Student: A tryptophan sits in a loop at this site on a Brevundimonas nucleoside-triphosphatase, and the binder is a nanobody.

The target sequence is: MGRRPLSPVPPAPGATLVLHGPVGGGKTPRASDLARAAALSGRRVGGVLALKTPAGRRYHDLWTGEEMAKEPAVDGEPVIEVGRFRFRAAAFAWAGQRIATAVAAGADLVIIDEVGPLELRGAGLAAALDALPPGLARVLLVRTGLEDAAAARFAVGPVAFDPPRD

The starting nanobody is: QVQLQESGGGLVQAGGSLRLSCTTSGFTDGLTILSWFRQAPGEEREFVGRINLLSGPTRYADSVKGRFTISRDNAKNTFYLQMNSLKTEDTAVYYCAARVLFSDDYYWGQGTQVTVSS

Backbone model:
């Protein structure tokens, strides 16, 4: 790909797209563009985006538009620590349930922001990913360096990478 | 810049129907969540319903579920609030609102008055 496309191409039914890039490198905006393009072509898009704004980090449910704050945790609330961040365990549970709900309601493409070390060791969104039907098309947002591990763990069908790889 | 303009408000008798419109512009990229809110005199704005422009189902406050319906016309950049079986407690200024992904801010229309007389 000699020039950056305006948006990534959604994966075909039964396929996996690994949408990868550095931390803070615009994967979530690119996934949002992909979701819009897929919807305009008639796909029913579910999944979650991990948003960051001045108010904090939250999940956005692509199916309903509802959101759940990932931080801050209240006293006594279970947390999941990712580097220096203390995220609410309830936010991951919420996101997993929203993914499952969209699939049960007829989503034919899910976008997962993101698959990282937490998911690769079976935590975070891993259970929701493992529960996806094997024929369901998926987009996995993955930071640079984890592409092969994420594909090996969670991909189905043909696997494409954006940006393309050697 | 996201801009919203409501229309279609007015006076209606209880039991009647009214359709509000919200014309939207300035959405360039990303997902936008469009909502209806209302505010009665002396009260805070309350959520009425929401539609995700992407592909999801609509969502409604319990007080209006079964009576109000949100729909949209993508060709006209317009979304609607169909209000049926109106009650006097539905009297309020109705606002359409948008939240653009990656922003904490809501963008608001000017509001349109709905008055339901007994």
């Amino acid at each position: 790909m000699g020039r950056r496309p305006l948006s990534p191409v959604p994966p075909a039914p039964g396929a996996t797209l690994v949408l990868h890039g550095p931390v803070g490198g615009g994967k979530t905006p690119r996934a949002s563009d992909l979701a819009r393009a897929a919807a305009l072509s008639g796909r029913r898009v579910g999944g979650v985006l991990a948003l960051k704004t001045p108010a904090g980090r939250r999940y956005h449910d692509l199916w309903t538009g509802e959101e759940m704050a990932k931080e801050p945790a209240v006293d006594g609330e279970p947390v999941i620590e990712v580097g220096r961040f203390r995220f609410r365990a309830a936010a991951f549970a919420w996101a997993g349930q929203r993914i499952a709900t969209a699939v049960a309601a007829g989503a034919d493409l899910v976008i997962i922001d993101e698959v990282g070390p937490l998911e690769l060791r079976g935590a975070g969104l891993a259970a929701a990913l493992d529960a996806l039907p094997p024929g369901l098309a998926r987009v996995l947002l993955v930071r640079t360096g984890l592409e092969d591990a994420a594909a090996a763990r969670f991909a189905v069908g043909p696997v494409a990478f954006d940006p393309p790889r050697d | 810049q996201v801009q919203l303009q409501e229309s279609g408000g007015g006076l209606v008798q209880a039991g009647g129907s009214l359709r509000l419109s919200c014309t939207t512009s300035g959405f360039t990229d990303g997902l936008t969540i469009l909502s209806w809110f209302r505010q009665a005199p002396g009260e805070e704005r309350e959520f009425v319903g929401r539609i995700n422009l992407l592909s999801g189902p609509t969502r409604y406050a319990d007080s209006v579920k079964g009576r109000f319906t949100i729909s949209r016309d993508n060709a006209k950049n317009t979304f609607y609030l169909q209000m049926n079986s109106l009650k006097t407690e539905d009297t309020a200024v109705y606002y359409c609102a948008a939240r653009v992904l990656f922003s904490d801010d809501y963008y608001w229309g000017q509001g349109t008055q709905v008055t339901v007389s007994s």

How should I read the trials?

Tutor: Every structure and binding outcome here is predicted by a model, not measured. Numbering runs sequentially along each chain, not by an antibody scheme. Each trial changes the template, meaning the best binder so far.

Student: Imagine the starting binder with asparagine in place of Ile33 and valine in place of Asp104. How does its affinity compare?

Tutor: Predicted affinity is lower, so the template stays. In CDR1, Ile33 rests against target Gly65. In CDR3, Asp104 hydrogen-bonds to target Thr53 and the Ala55 backbone, and forms a salt bridge with target Arg58. Valine cannot make those bonds, but the variant has no reliable placement, and either change could be responsible.

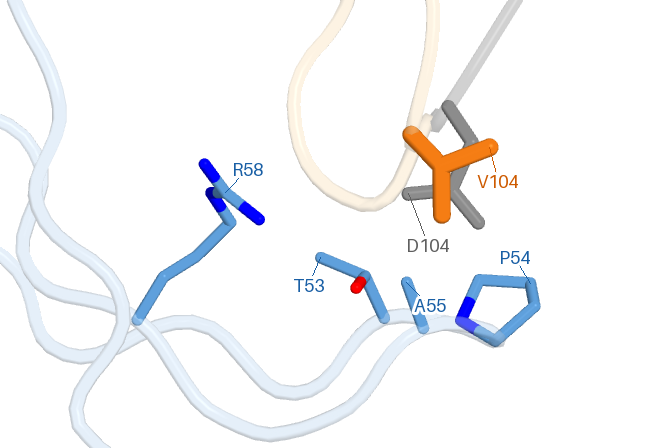
Valine in place of Asp104 near target Thr53, Ala55 and Arg58, with the old side chain gray, the new one orange and target residues blue. Only one of the repeated predictions is pictured each time, with dashes for its possible hydrogen bonds; the text follows the consensus of the predictions, so the two can differ.

Student: Should I prioritize glutamate in place of Ser55 with valine in place of Phe102?

Tutor: No, predicted binding falls. In CDR2, Ser55 hydrogen-bonds to the backbone of target Val45, while Phe102 in CDR3 lies against target Thr28, Pro29 and Leu51. Added charge or lost bulk might hurt, but the model cannot place this variant confidently.

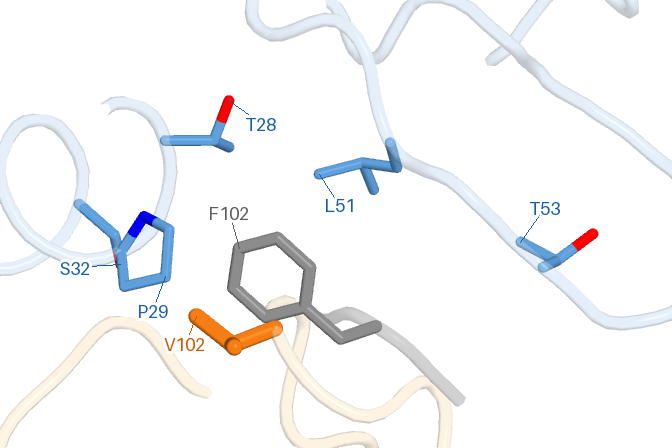
Valine in place of Phe102, near target Thr28, Pro29 and Leu51.

Student: Does tryptophan in place of Ser55, with leucine in place of Arg99, compromise binding?

Tutor: Yes, it is predicted to. Leucine cannot keep Arg99's salt bridge to target Glu67, and tryptophan may be too large for serine's space. Without a dependable bound structure, both remain inferences.

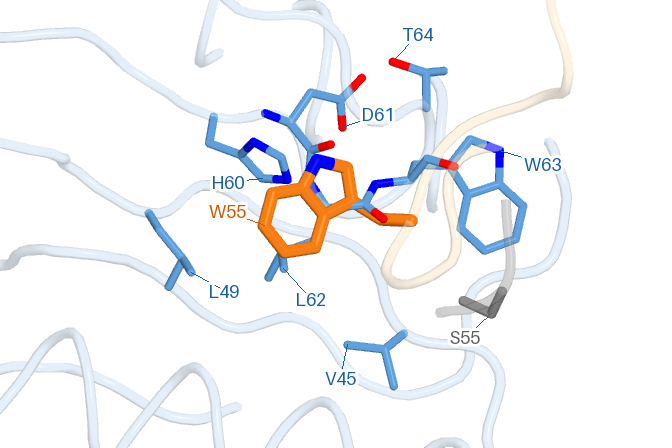
Tryptophan in place of Ser55, overlaid on the earlier pose near target Val45, Leu62 and Trp63.

Student: Does valine in place of Gly30, with arginine in place of Asp104, reduce the binder's hold?

Tutor: No, the modelled hold becomes firmer, and both enter the template. Gly30 only grazes target Arg36, whereas valine nestles against Ser32 and Arg36 on the target's helix. Arg104 gives up aspartate's bonds and just brushes target Glu67. Binder Leu54 gains a backbone hydrogen bond with target Val45, binder Ser55 engages target Trp63, and binder Arg99 no longer sits near the like charge of target Arg58. This trial cannot divide the credit.

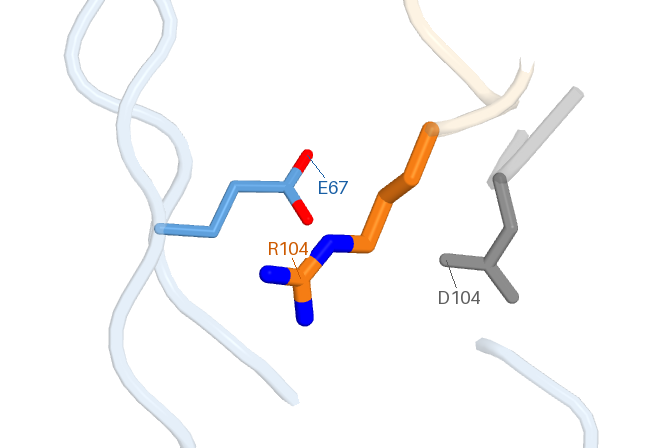
Arginine in place of Asp104 near target Glu67, with the old binder overlaid on the new pose.

Student: I'm deciding whether to order leucine in place of Ile33. Does it bind better or worse?

Tutor: Better, by prediction, so leucine is carried forward. Both side chains only skim target Thr64, so the contacts don't explain the gain.

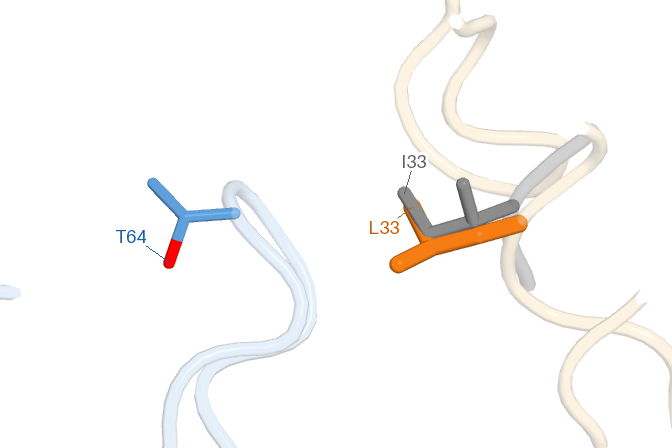
Leucine in place of Ile33, near target Thr64.

Student: Suppose the template has phenylalanine in place of Leu54 and lysine in place of Phe102. How does affinity compare?

Tutor: Computed affinity is lower. Phe54 keeps leucine's contacts with target Ala35, Arg36 and Val45 and adds target Leu62. Lys102 finds no stable partner, losing the ring's packing against target Thr28, Pro29, Ser32 and Leu51. Binder Arg72 also nears target Arg36, a like charge. Lysine probably suits that uncharged patch poorly, though its effect isn't isolated.

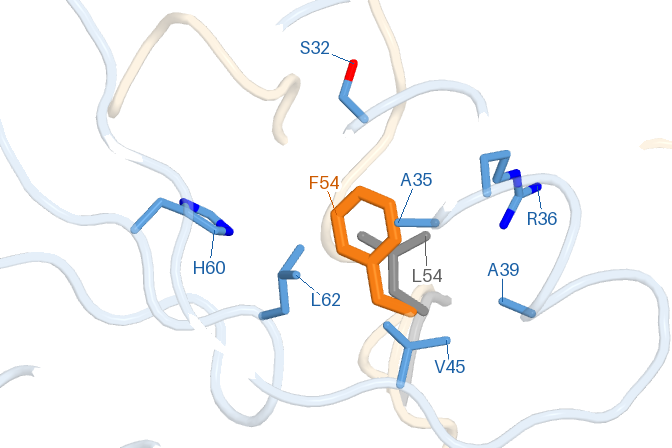
Phenylalanine in place of Leu54, near target Ala35, Arg36 and Leu62.

Student: Does isoleucine in place of Leu53, with threonine in place of Ser55, deserve priority?

Tutor: No, predicted binding falls sharply, with no trustworthy pose. Leu53 hardly reaches target Ala39, but Ser55 hydrogen-bonds with target Arg44 and Trp63. Both replacements branch next to the backbone, which might distort this closely fitted loop.

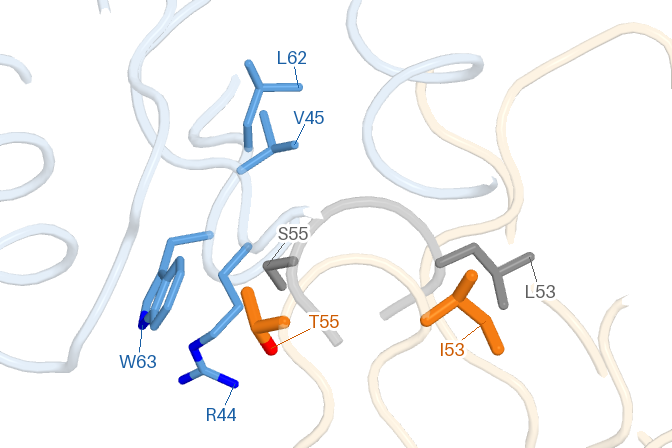
Threonine in place of Ser55 and isoleucine in place of Leu53, with target Arg44, Val45 and Trp63.

Student: Is binding compromised by glutamine in place of Thr32?

Tutor: No, it's a predicted improvement, and it joins the template. Threonine scarcely meets target His60. Glutamine hydrogen-bonds to that histidine and the backbone of target Leu62, probably because its longer side chain spans the gap. Binder Leu101 also gains packing against target Leu62, and binder Phe102 against target Leu49.

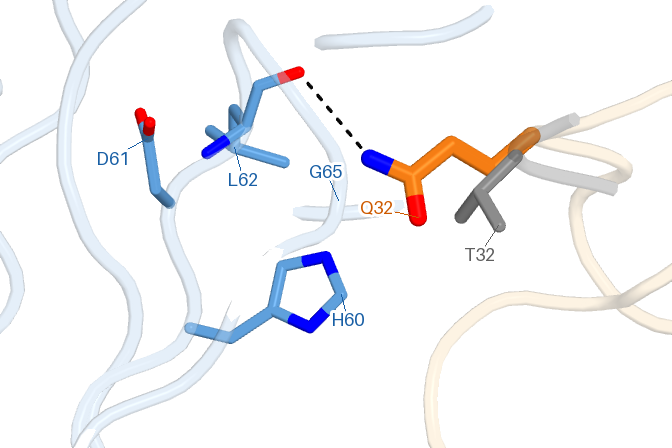
Glutamine in place of Thr32, near target His60 and Leu62.

Student: Does phenylalanine in place of Leu54, on its own, loosen the hold?

Tutor: Yes, the modelled hold is greatly reduced. The ring keeps the contact with target Ala35 and reaches target Leu62, and the backbone bond to target Val45 survives. However, binder Leu101 loses its own contact with Leu62. The extra bulk may disturb neighbouring packing.

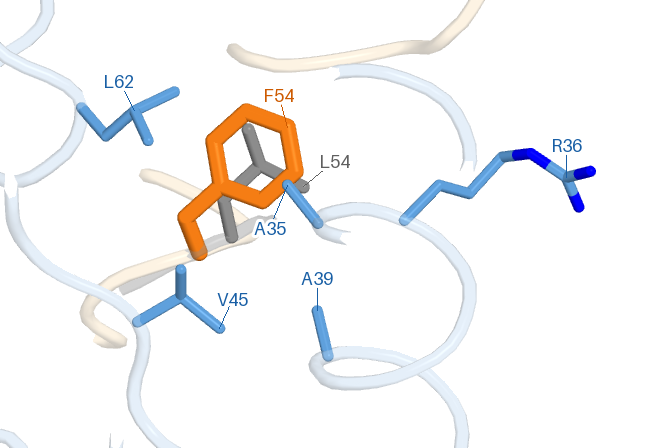
Phenylalanine in place of Leu54, near target Ala35, Val45 and Leu62.

Student: If I order glycine in place of Val30, should I expect better or worse binding?

Tutor: Far worse, according to the prediction. Glycine has no side chain to lay against target Ser32 and Arg36, and the binder's placement becomes uncertain. This reversal isolates Val30 and suggests that its packing anchors the template.

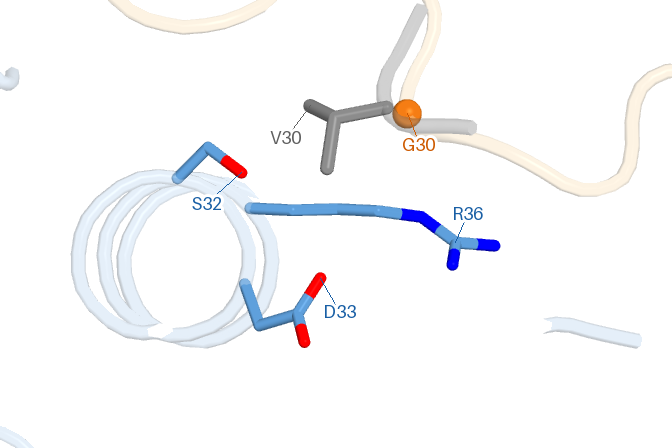
Glycine in place of Val30, near target Ser32 and Arg36.

Student: Picture valine in place of Leu33 as the only change. Where does affinity stand?

Tutor: Lower than the template's, as modelled. Leucine's faint touch on target Thr64 disappears. Binder Leu101 loses target Leu62, and binder Phe102 trades target Ser32 for His60. Leucine may therefore help indirectly, by supporting CDR3.

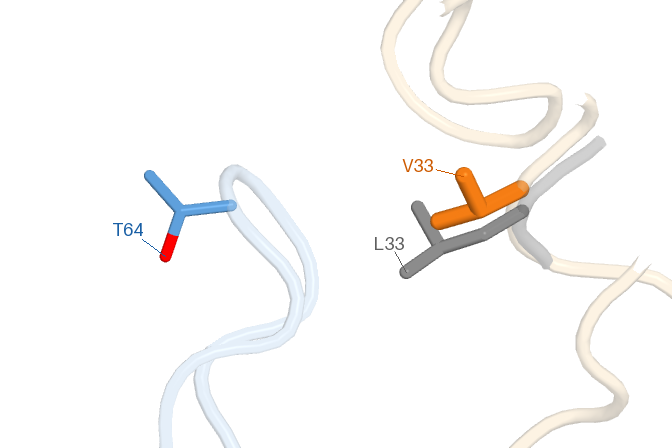
Valine in place of Leu33, near target Thr64.

Student: Should I prioritize alanine in place of Pro57?

Tutor: Yes, predicted binding rises, and the template takes alanine. Both residues lean on target Trp63, while binder Leu101 loses target Leu62 and binder Arg104 loses a salt bridge to target Glu67. These contacts don't account for the improvement.

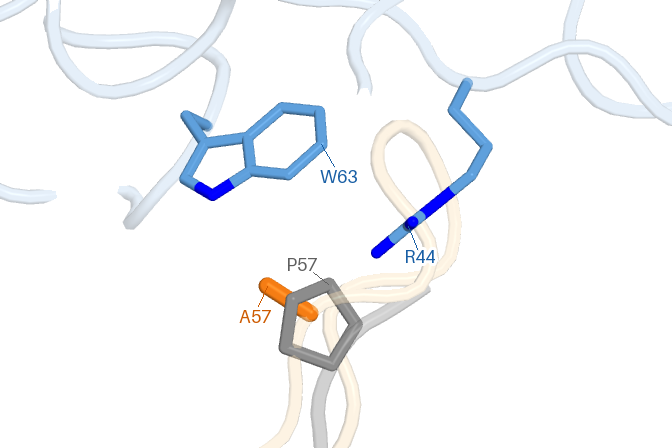
Alanine in place of Pro57, near target Arg44 and Trp63.

Student: Does serine in place of Gln32 compromise binding?

Tutor: Yes, computed binding weakens. The hydrogen bonds to target His60 and Leu62 both vanish, and binder Phe102 exchanges target Leu49 for Pro29. Like threonine, serine is polar but apparently too short.

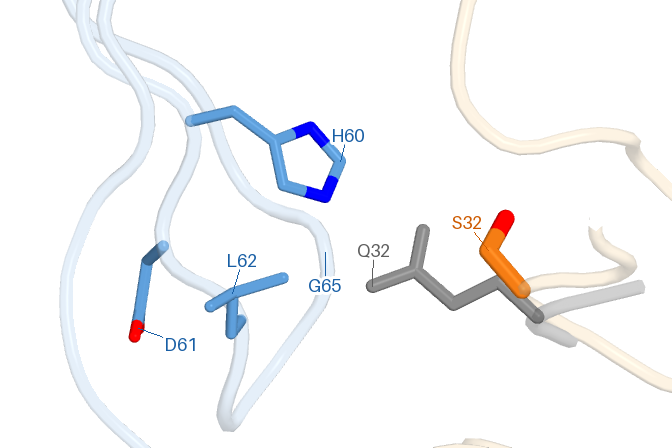
Serine in place of Gln32, near target His60 and Leu62.

Student: Is the hold reduced by arginine in place of Gly56 with leucine in place of Phe102?

Tutor: No, the predicted hold is firmer, and both are kept. Glycine merely brushes target Arg44. Arginine lies along it despite their like charges, and hydrogen-bonds to the backbones of target Gly42 and Arg43. Leu102 covers less than phenylalanine, touching target Pro29 and Ser32. Meanwhile, the backbone of binder Thr28 bonds to target Arg36, and binder Leu101 regains target Leu62. Arginine suits backbone carbonyls, but neither change is tested alone.

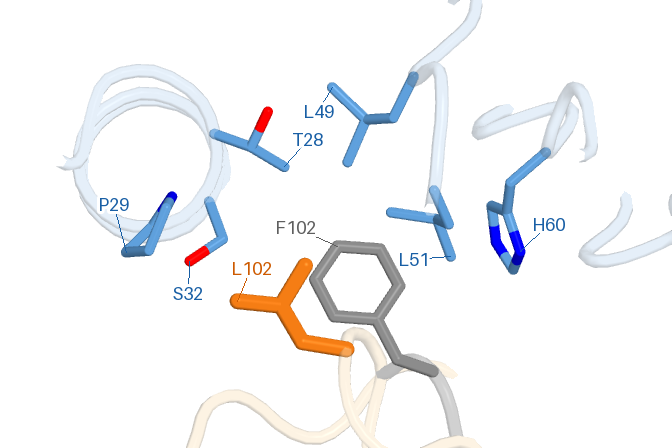
Leucine in place of Phe102, near target Pro29, Ser32 and Leu51.

Student: I'm considering ordering phenylalanine in place of Leu54 with arginine in place of Ser55. Better or worse?

Tutor: Much worse; predicted binding drops and no convincing pose emerges. In the template, Leu54 fits against target Ala35 and Ser55 against target Trp63, with backbone bonds to target Val45 and Arg44 respectively. Larger residues plausibly crowd this arrangement, though phenylalanine alone already does badly, so arginine's share is unclear.

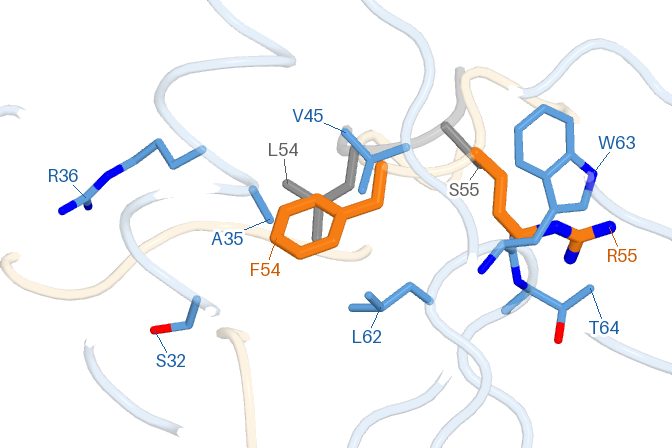
Phenylalanine in place of Leu54 and arginine in place of Ser55, overlaid on the earlier pose near target Ala35, Val45 and Trp63.

Student: Which design comes out best overall?

Tutor: The template carrying Val30, Gln32, Leu33, Arg56, Ala57, Leu102 and Arg104. It is predicted to bind far better than the start, with a confidently modelled interface.

Its sequence is: QVQLQESGGGLVQAGGSLRLSCTTSGFTDVLQLLSWFRQAPGEEREFVGRINLLSRATRYADSVKGRFTISRDNAKNTFYLQMNSLKTEDTAVYYCAARVLLSRDYYWGQGTQVTVSS

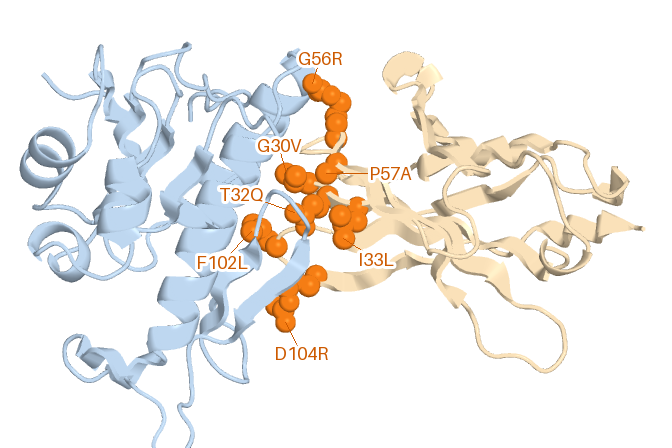
The whole final complex, with the target pale blue, the binder pale orange and side chains that differ from the start as orange spheres.

Student: So what does this target want from a binder?

Tutor: In CDR1, the predictions favor a compact hydrophobic residue at 30 against the target's helix, and a long polar one at 32 reaching target His60 and the Leu62 backbone. Single changes support both, as they do Leu33 and, in CDR2, Ala57, whose advantages are less well explained.

They also favor a CDR2 that hydrogen-bonds to the target's backbone through Asn52, Leu54, Ser55 and Arg56, with small side chains at 55 and 57 against target Trp63. In CDR3, the best design has hydrophobic Leu101 and Leu102 covering the patch around target Pro29, Ser32 and Leu49, while binder Arg99 and Arg104 pair with target Glu67.

The predictions argue most clearly against phenylalanine at binder position 54 and against shortening 30, 32 or 33. Replacing Ser55 or Arg99, or putting lysine at 102, also looks unfavorable, though that evidence comes only from paired changes.